# Side-chain edits to a minibinder against 5-formyltetrahydrofolate cyclo-ligase

The starting design is a helical minibinder of 80 residues, and it has no reliably predicted seat on its target, a bacterial 5-formyltetrahydrofolate cyclo-ligase. None of these binders has been made or tested; all structures and binding effects are computed.

Target sequence: MSVDEEKQKLRRIAKDSRGGWAEASGDGAAERLKENFLRAQAGFMPPLGSSDIIAGFWPMADEIDVRPLMVRLFEDGFGVALPVVVGTAEPLVFRRWQPGLTLESGGFGTQHPGPIEPERTPRIVLVPLLVFDVRGQRLGWGGGFYDRTLARLRSAGSVVAVGVAYQGQLVDSVPHATNDEPLDWVITDADALEITK

Starting binder sequence: MTKRELFKEIYLEMLAKTRKLSPAAAREVEAAFERHIGRKNVLAGFLFFFGEVYRAMKKHGVTKAQKLEIMQLGWRMVAP

Predicted starting complex, target first:
């Protein structure tokens, strides 16, 4: 069985299970995620600076809700941006976001800031996922957007890829290929894991 | 205790609680355990099992409070 076939099987199963983890984690999951992130950020390399942009995401379905974290980062004075799908085979672009901004519907069921909002280059990227492992490998929905985006950002400068998930989305190992971009951190409602080589 | 042994312990506790609520859901929980306990990737096996338990709870009308109580047992498998 190829790596791609293994990934597809695991994606289907992980989609079925995420609702259960959302239920098991309870109403406080978003707040615990926020607290875990804030505690971990002192360890980011390079350290997070006052002019840095953090790319969040607008949670879909039963994804862990990063919006309390996004609001807190905005209130702390950081720039916050959200991803915009601009083409099927293209990296994501990021547009400025602030609490209360009305979002537009985008490709693949996403919501994003409209084109009046300026583009931003994030230094921290929160990455949604279906499963992750302790080596920083992850599976998303299969579109490759975050892999292409991280490859571009990493080629241009320093970026910290932070997977965000419920703790239960952890598996023993994630199948991966040469072109997959690993995470630098995984932060959950239970833990903050720095990925080491 | 191995992760596979912990999986079995959690399963037995989930099964016991589910039987009190819905014999039909309990049969699905038991079948799910049998399908996944032997997987080489133990955490992936538990993930598959856990999703099937959640689906069985929804299918058989287990209340929100009862689902939370049962599904929270899975936390022990993945706690840091």
């Amino acid at each position: 069985m190829s790596v791609d076939e293994e990934k597809q099987k695991l994606r289907r199963i992980a989609k079925d299970s995420r609702g259960g983890w959302a239920e098991a984690s309870g109403d406080g999951a978003a707040e615990r995620l926020k607290e875990n992130f804030l505690r971990a950020q002192a360890g980011f390399m390079p350290p997070l600076g006052s002019s840095d942009i953090i790319a969040g995401f607008w949670p879909m379905a039963d994804e862990i809700d990063v919006r309390p974290l996004m609001v807190r980062l905005f209130e702390d004075g950081f720039g916050v941006a959200l991803p915009v799908v601009v083409g099927t085979a293209e990296p994501l672009v990021f547009r400025r976001w602030q609490p209360g901004l009305t979002l537009e519907s985008g490709g693949f069921g996403t919501q994003h800031p409209g084109p009046i909002e300026p583009e931003r280059t994030p230094r921290i990227v929160l990455v949604p996922l279906l499963v992750f492992d302790v080596r920083g490998q992850r599976l998303g929905w299969g579109g490759g957007f975050y892999d292409r985006t991280l490859a571009r950002l990493r080629s241009a400068g320093s970026v910290v890829a932070v997977g965000v998930a419920y703790q239960g989305q952890l598996v023993d190992s994630v199948p991966h290929a040469t072109n997959d971009e690993p995470l630098d951190w995984v932060i959950t409602d239970a833990d903050a894991l720095e990925i080491t080589k | 205790m191995t992760k596979r042994e912990l999986f079995k312990e959690i399963y037995l506790e989930m099964l016991a609680k589910t039987r009190k609520l819905s014999p039909a859901a309990a049969r699905e929980v038991e079948a799910a355990f049998e399908r996944h306990i032997g997987r080489k990737n133990v955490l992936a096996g538990f993930l598959f099992f856990f999703g099937e338990v959640y689906r069985a709870m929804k299918k058989h009308g287990v209340t929100k409070a009862q689902k939370l109580e049962i599904m929270q047992l899975g936390w022990r498998m993945v706690a840091p």

Each trial edits the best binder so far, called the reference, and is compared with it. The starting design is the first reference.

## Trial 1: Phe50Ala

Would Phe50Ala hurt the binder's grip on the target?

Yes, it is predicted to weaken binding, and the reference stays. The edit cuts an aromatic side chain in the binder's third helix down to a methyl group. Neither design can be placed reliably, so contacts cannot explain the loss.

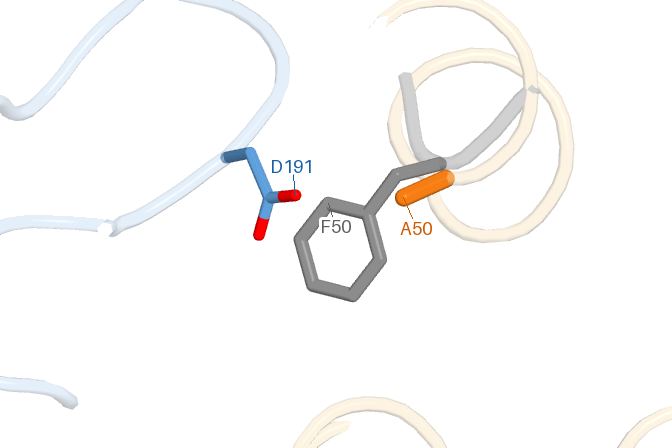
Phe50Ala near target Asp191, with the old binder laid onto the new pose, the old side chain in gray, the new in orange and the target in blue. The close-ups each come from a single predicted structure, whose polar contacts are dashed; the discussion ignores those that don't recur across predictions.

## Trial 2: Phe46Ala + Trp75Phe

What is the likely effect of Phe46Ala + Trp75Phe?

A loss in binding is predicted, so neither edit is kept. The binder gives up a ring in helix 3 and takes a smaller one in helix 4. Less hydrophobic surface may be the cause, but the pose remains uncertain and the edits' effects cannot be separated.

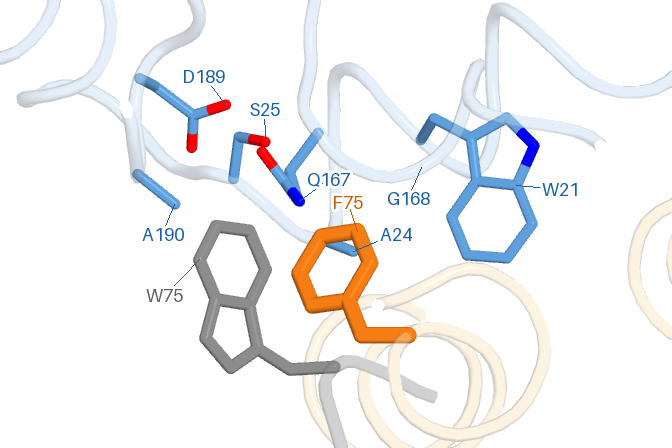
Trp75Phe among target residues including Trp21, Gln167 and Ala190.

## Trial 3: Leu68Lys

In which direction does Leu68Lys shift affinity for the target?

Upward: predicted affinity rises greatly, and this variant becomes the reference. The binder now takes a well-defined pose, in which Lys68, on helix 4, only grazes target Glu23, Ala24 and Gly26.

Such light contact does not fully explain the gain. Plausibly, a positive, water-friendly side chain suits this edge of the interface, beside an acidic residue, better than leucine does.

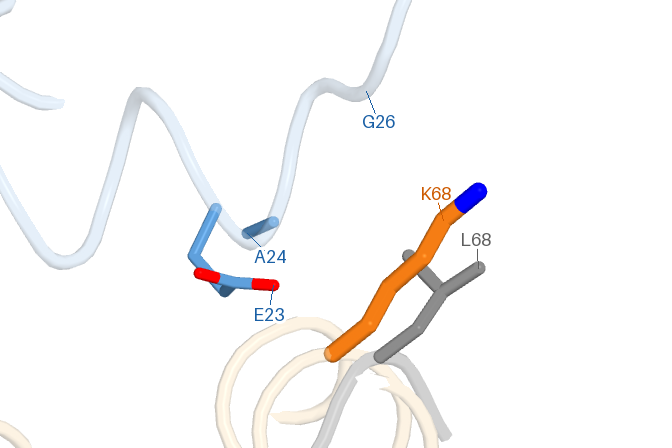
Leu68Lys beside target Glu23, Ala24 and Gly26.

## Trial 4: Phe50Leu

Is binding worse or better with Phe50Leu?

It is predicted to be far worse, and the edit is dropped. In the reference, binder Phe50 lies against target Gly20 and Trp21. Glycine leaves the helix backbone exposed, offering a flat surface for a ring. Leucine is hydrophobic but branched, so it probably covers this patch poorly, and the pose becomes uncertain.

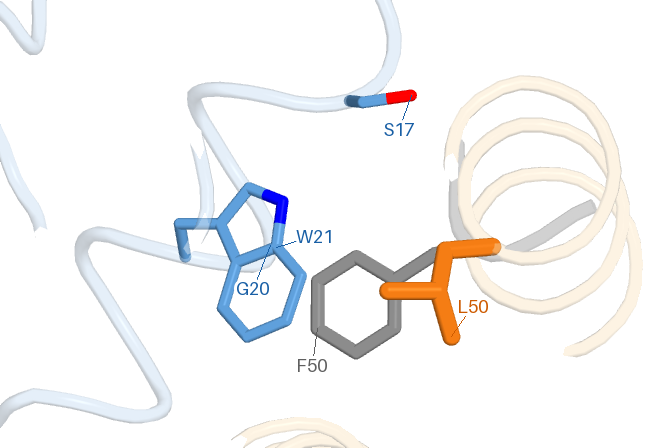
Phe50Leu with target Ser17, Gly20 and Trp21.

## Trial 5: Arg55Lys

Does Arg55Lys reduce how well the binder holds onto the target?

No, the predicted hold is about the same, and the reference keeps arginine. Binder Arg55, in helix 3, forms a salt bridge with target Asp16. Lysine preserves the bridge and also rests against the aspartate, suggesting that either positive side chain serves.

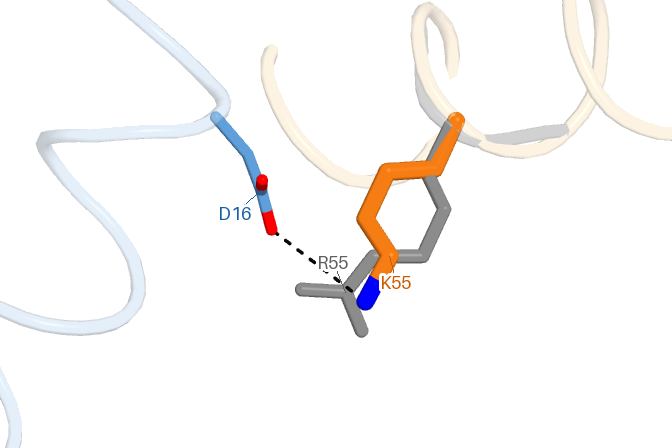
Arg55Lys next to target Asp16.

## Trial 6: Leu43Phe

What does Leu43Phe do to complex formation?

Complex formation is predicted to be disfavoured, so leucine stays. Near the start of helix 3, binder Leu43 nestles against target Leu170, Val171 and Asp172, with a backbone hydrogen bond to Asp172. Phenylalanine touches only Asp172 and lacks that bond.

Binder Asn41 and Val42 also lose their contact and backbone hydrogen bond, respectively, with Asp172, and binder Phe48 leaves target Leu10. The bulkier ring seems to lever this end of the helix away.

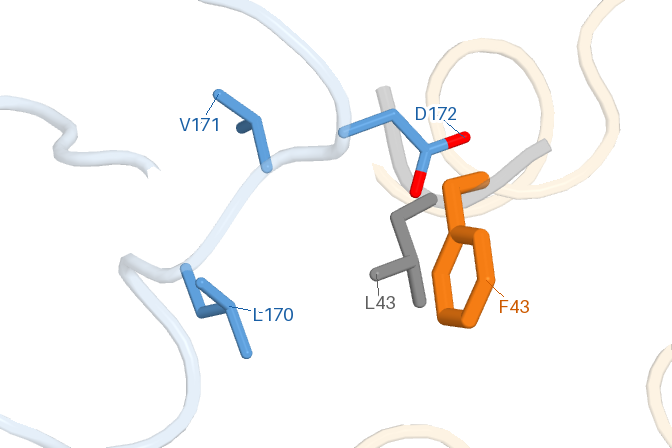
Leu43Phe with target Leu170, Val171 and Asp172.

## Trial 7: Leu43Phe + Gln72Lys

Would Leu43Phe + Gln72Lys hurt the binder's grip?

Yes, the predicted grip is far weaker, and both edits are discarded. In the reference, binder Leu43 meets target Leu170 to Asp172, while binder Gln72, in helix 4, touches target Ala24 and hydrogen-bonds to its backbone. The variant has no dependable pose. Since Leu43Phe alone costs less, replacing the glutamine amide probably adds harm, at least in this combination.

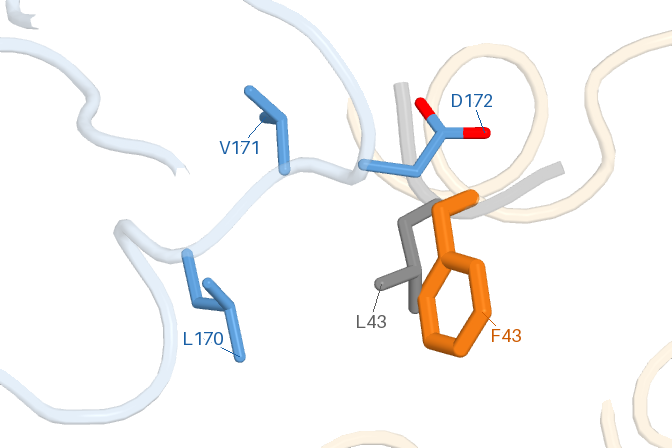
Leu43Phe in the paired variant, with target Leu170, Val171 and Asp172.

## Trial 8: Ala44Tyr + Tyr54Lys

What is the likely effect of Ala44Tyr + Tyr54Lys?

A large loss in binding is expected, and the reference stands. Before these helix 3 edits, binder Ala44 touches target Val171, and binder Tyr54 covers target Gly19, Gly20 and Glu23, hydrogen-bonding to the glutamate. Afterwards the binder cannot be placed with confidence. Crowding at position 44, loss of the ring at 54, or both could be responsible.

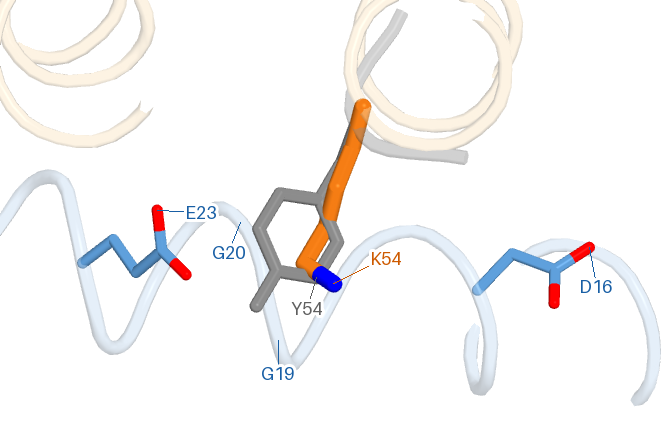
Tyr54Lys in the paired variant, with target Asp16, Gly19, Gly20 and Glu23.

## Trial 9: Tyr54Lys

Which way does Tyr54Lys alone shift affinity?

Downward: predicted affinity drops steeply, so tyrosine stays. This edit is enough to unsettle the pose, which leaves the effect of Ala44Tyr unknown. Lysine might seem a good partner for target Glu23, but charge apparently cannot replace a ring that both lies over target Gly19 and Gly20 and offers the glutamate a hydroxyl.

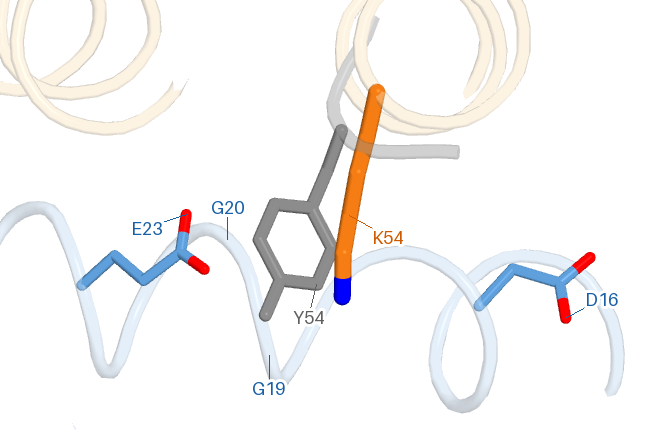
Tyr54Lys with target Asp16, Gly19, Gly20 and Glu23.

## Trial 10: Phe50Val

Is binding worse or better with Phe50Val?

Modelled binding is much worse, and the edit is set aside. Valine is short and branches close to the backbone, which also suits helices poorly. It probably cannot span target Gly20 and Trp21 as the ring does, and no clear pose emerges.

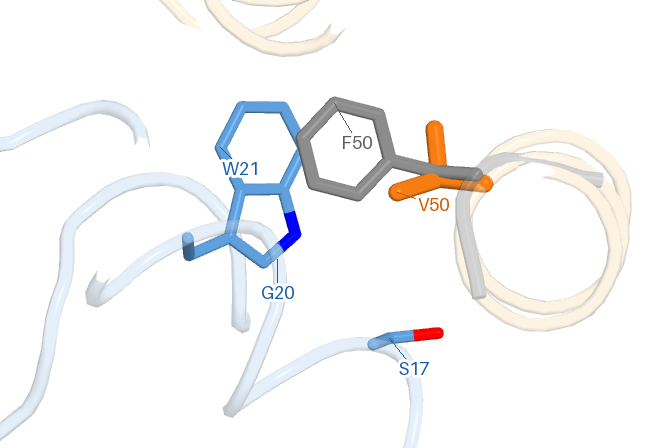
Phe50Val with target Ser17, Gly20 and Trp21.

## Trial 11: Phe50Lys

Does Phe50Lys reduce the binder's hold on the target?

Yes, the predicted hold is greatly reduced, and the reference is unchanged. Lysine has the length that valine lacks, yet the pose is again unresolved. A flexible, charged chain is presumably a poor substitute for a flat face against target Gly20 and Trp21.

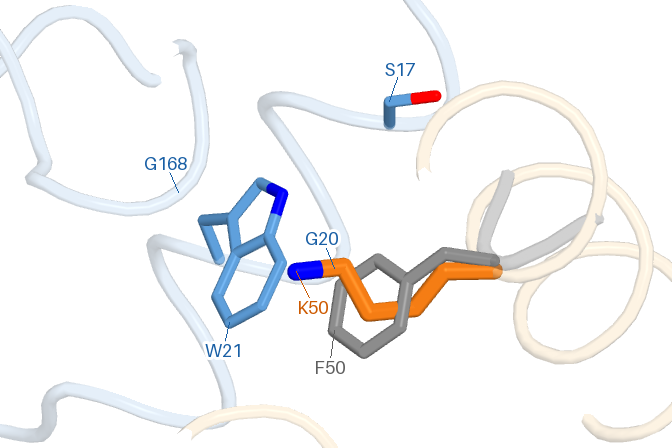
Phe50Lys laid onto the earlier design's pose, with target Ser17, Gly20, Trp21 and Gly168.

## Trial 12: Phe50Arg

How does Phe50Arg affect complex formation?

It is predicted to be strongly disfavoured, so phenylalanine remains. Arginine's planar tip can stack on tryptophan, but here no trustworthy pose replaces the ring's fit against target Gly20 and Trp21. Burying a charge may cost more than stacking could return.

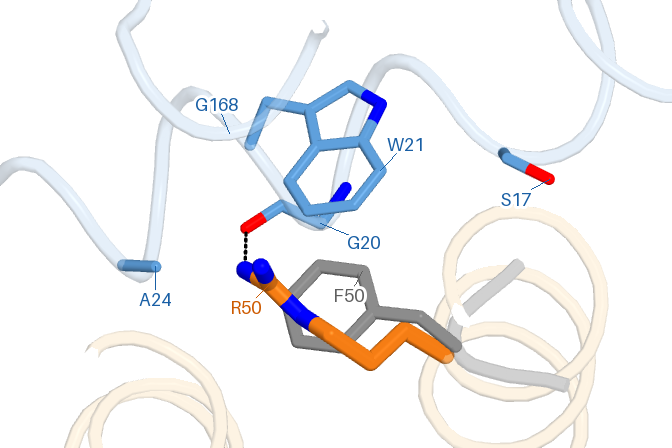
Phe50Arg with target Ser17, Gly20, Trp21, Ala24 and Gly168.

## Trial 13: Ala44Leu

Would Ala44Leu hurt the binder's grip?

No, it is predicted to improve it greatly, and the variant becomes the reference. Where binder Ala44 touches target Val171, Leu44 makes a backbone hydrogen bond to target Asp172, and binder Leu47 gains contact with Val171. A leucine side chain cannot hydrogen-bond, so it probably helps by seating the start of helix 3 better against this target loop.

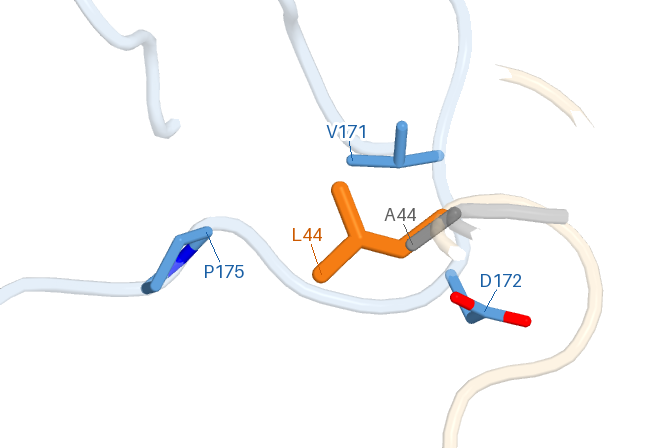
Ala44Leu with target Val171, Asp172 and Pro175.

## Trial 14: Phe48Leu + Lys67Arg

What is the likely effect of Phe48Leu + Lys67Arg?

A gain in binding is predicted, and both edits enter the reference. In helix 3, binder Leu48 keeps the phenylalanine's hydrophobic contacts with target Leu10 and Ile13. In helix 4, binder Arg67 forms a salt bridge with target Glu23, which Lys67 simply leans against. Binder Lys64 meanwhile loses its bridge to that glutamate, and binder Lys68 eases away from it.

Binder Phe50 also gains contact with target Ser17, as do binder Tyr54 and Arg55 with target Asp16. Helix 3 may be settling closer, but neither edit can be credited alone.

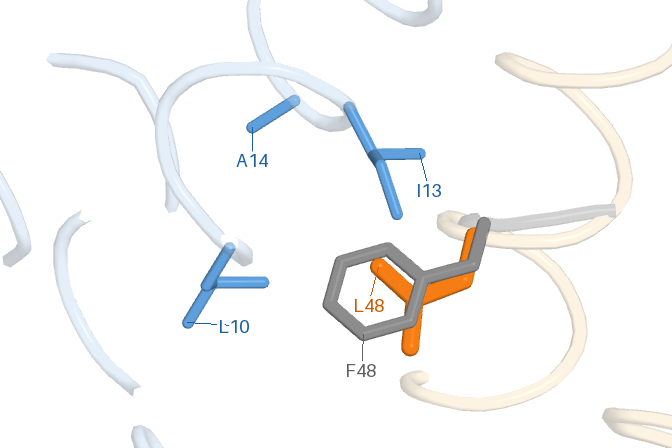
Phe48Leu with target Leu10, Ile13 and Ala14.

## Trial 15: Phe50Glu + Lys68Ala

In which direction does Phe50Glu + Lys68Ala move affinity?

Downward: computed affinity falls sharply, and neither edit is kept. An acid replaces the ring lying on target Ser17, Gly20 and Trp21, the positive charge skirting target Glu23, Ala24 and Gly26 disappears, and the pose becomes indefinite. Earlier trials make Phe50Glu a likely cause, though Lys68Ala may contribute.

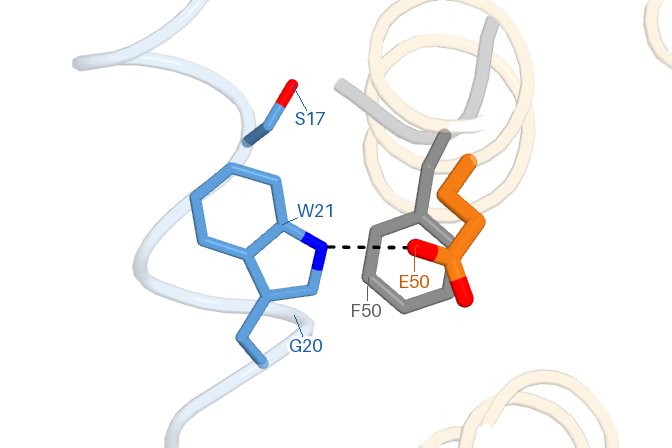
Phe50Glu with target Ser17, Gly20 and Trp21.

## Trial 16: Gly51Thr

Is binding worse or better with Gly51Thr?

Predicted binding is far worse, so glycine stays. Binder Gly51, in helix 3, just brushes target Ile13, Asp16 and Ser17, whereas threonine presses on Asp16 and Ser17. Binder Leu47 loses its contact with target Ala14 and its backbone hydrogen bond to Ser17, and binder Leu44 loses the contact with target Val171 that it has in the current reference.

Binder Phe46 and Leu47 newly reach target Trp21, but this does not compensate. The added side chain probably acts as a wedge between closely fitted helices.

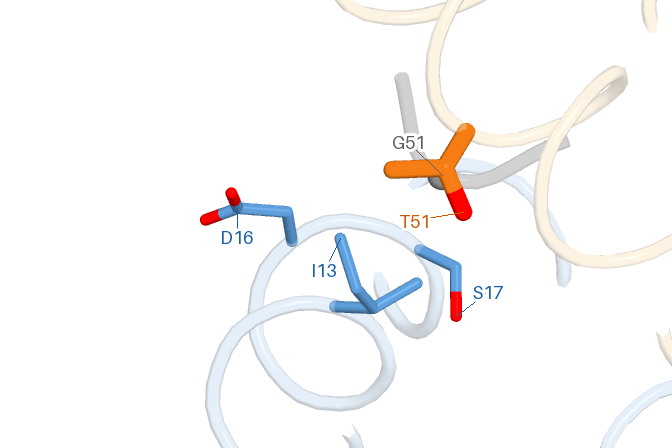
Gly51Thr with target Ile13, Asp16 and Ser17.

## The resulting design and what the target wants

The best design is that of trial 14. It carries Ala44Leu + Phe48Leu + Lys67Arg + Leu68Lys, has a confidently modelled interface, and is predicted to bind far better than the start.

Final binder sequence: MTKRELFKEIYLEMLAKTRKLSPAAAREVEAAFERHIGRKNVLLGFLLFFGEVYRAMKKHGVTKAQRKEIMQLGWRMVAP

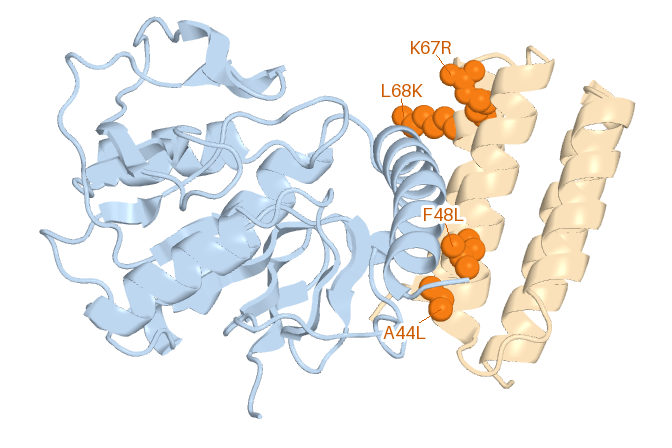
The whole final complex, with the target in pale blue, the binder in pale orange and side chains that differ from the start as orange spheres.

The predictions favour a binder whose third helix fits closely along the target. At its start, binder residues 42 to 44 make backbone hydrogen bonds to target Asp172. Leucines at 43, 44, 47 and 48 cover a hydrophobic surface that includes target Leu10, Ile13, Ala14, Leu170, Val171 and Pro175. Further along, binder Phe50 and Tyr54 lay aromatic rings over target Gly19 to Trp21, with glycine at binder position 51 leaving room.

Around this core, the predictions favour positive side chains: arginine or lysine at 55 for target Asp16, and Arg67 (tested only with Leu48) and Lys68 near target Glu23. Binder Gln72 bonds to the backbone of target Ala24. Binder Trp75, Val78 and Pro80 extend the interface around target Gln167, although no trial isolates their contributions.

The changes predicted to be worth avoiding are aliphatic or charged replacements at 50, lysine at 54 and probably at 72, a return to leucine at 68, and added bulk such as phenylalanine at 43 or threonine at 51.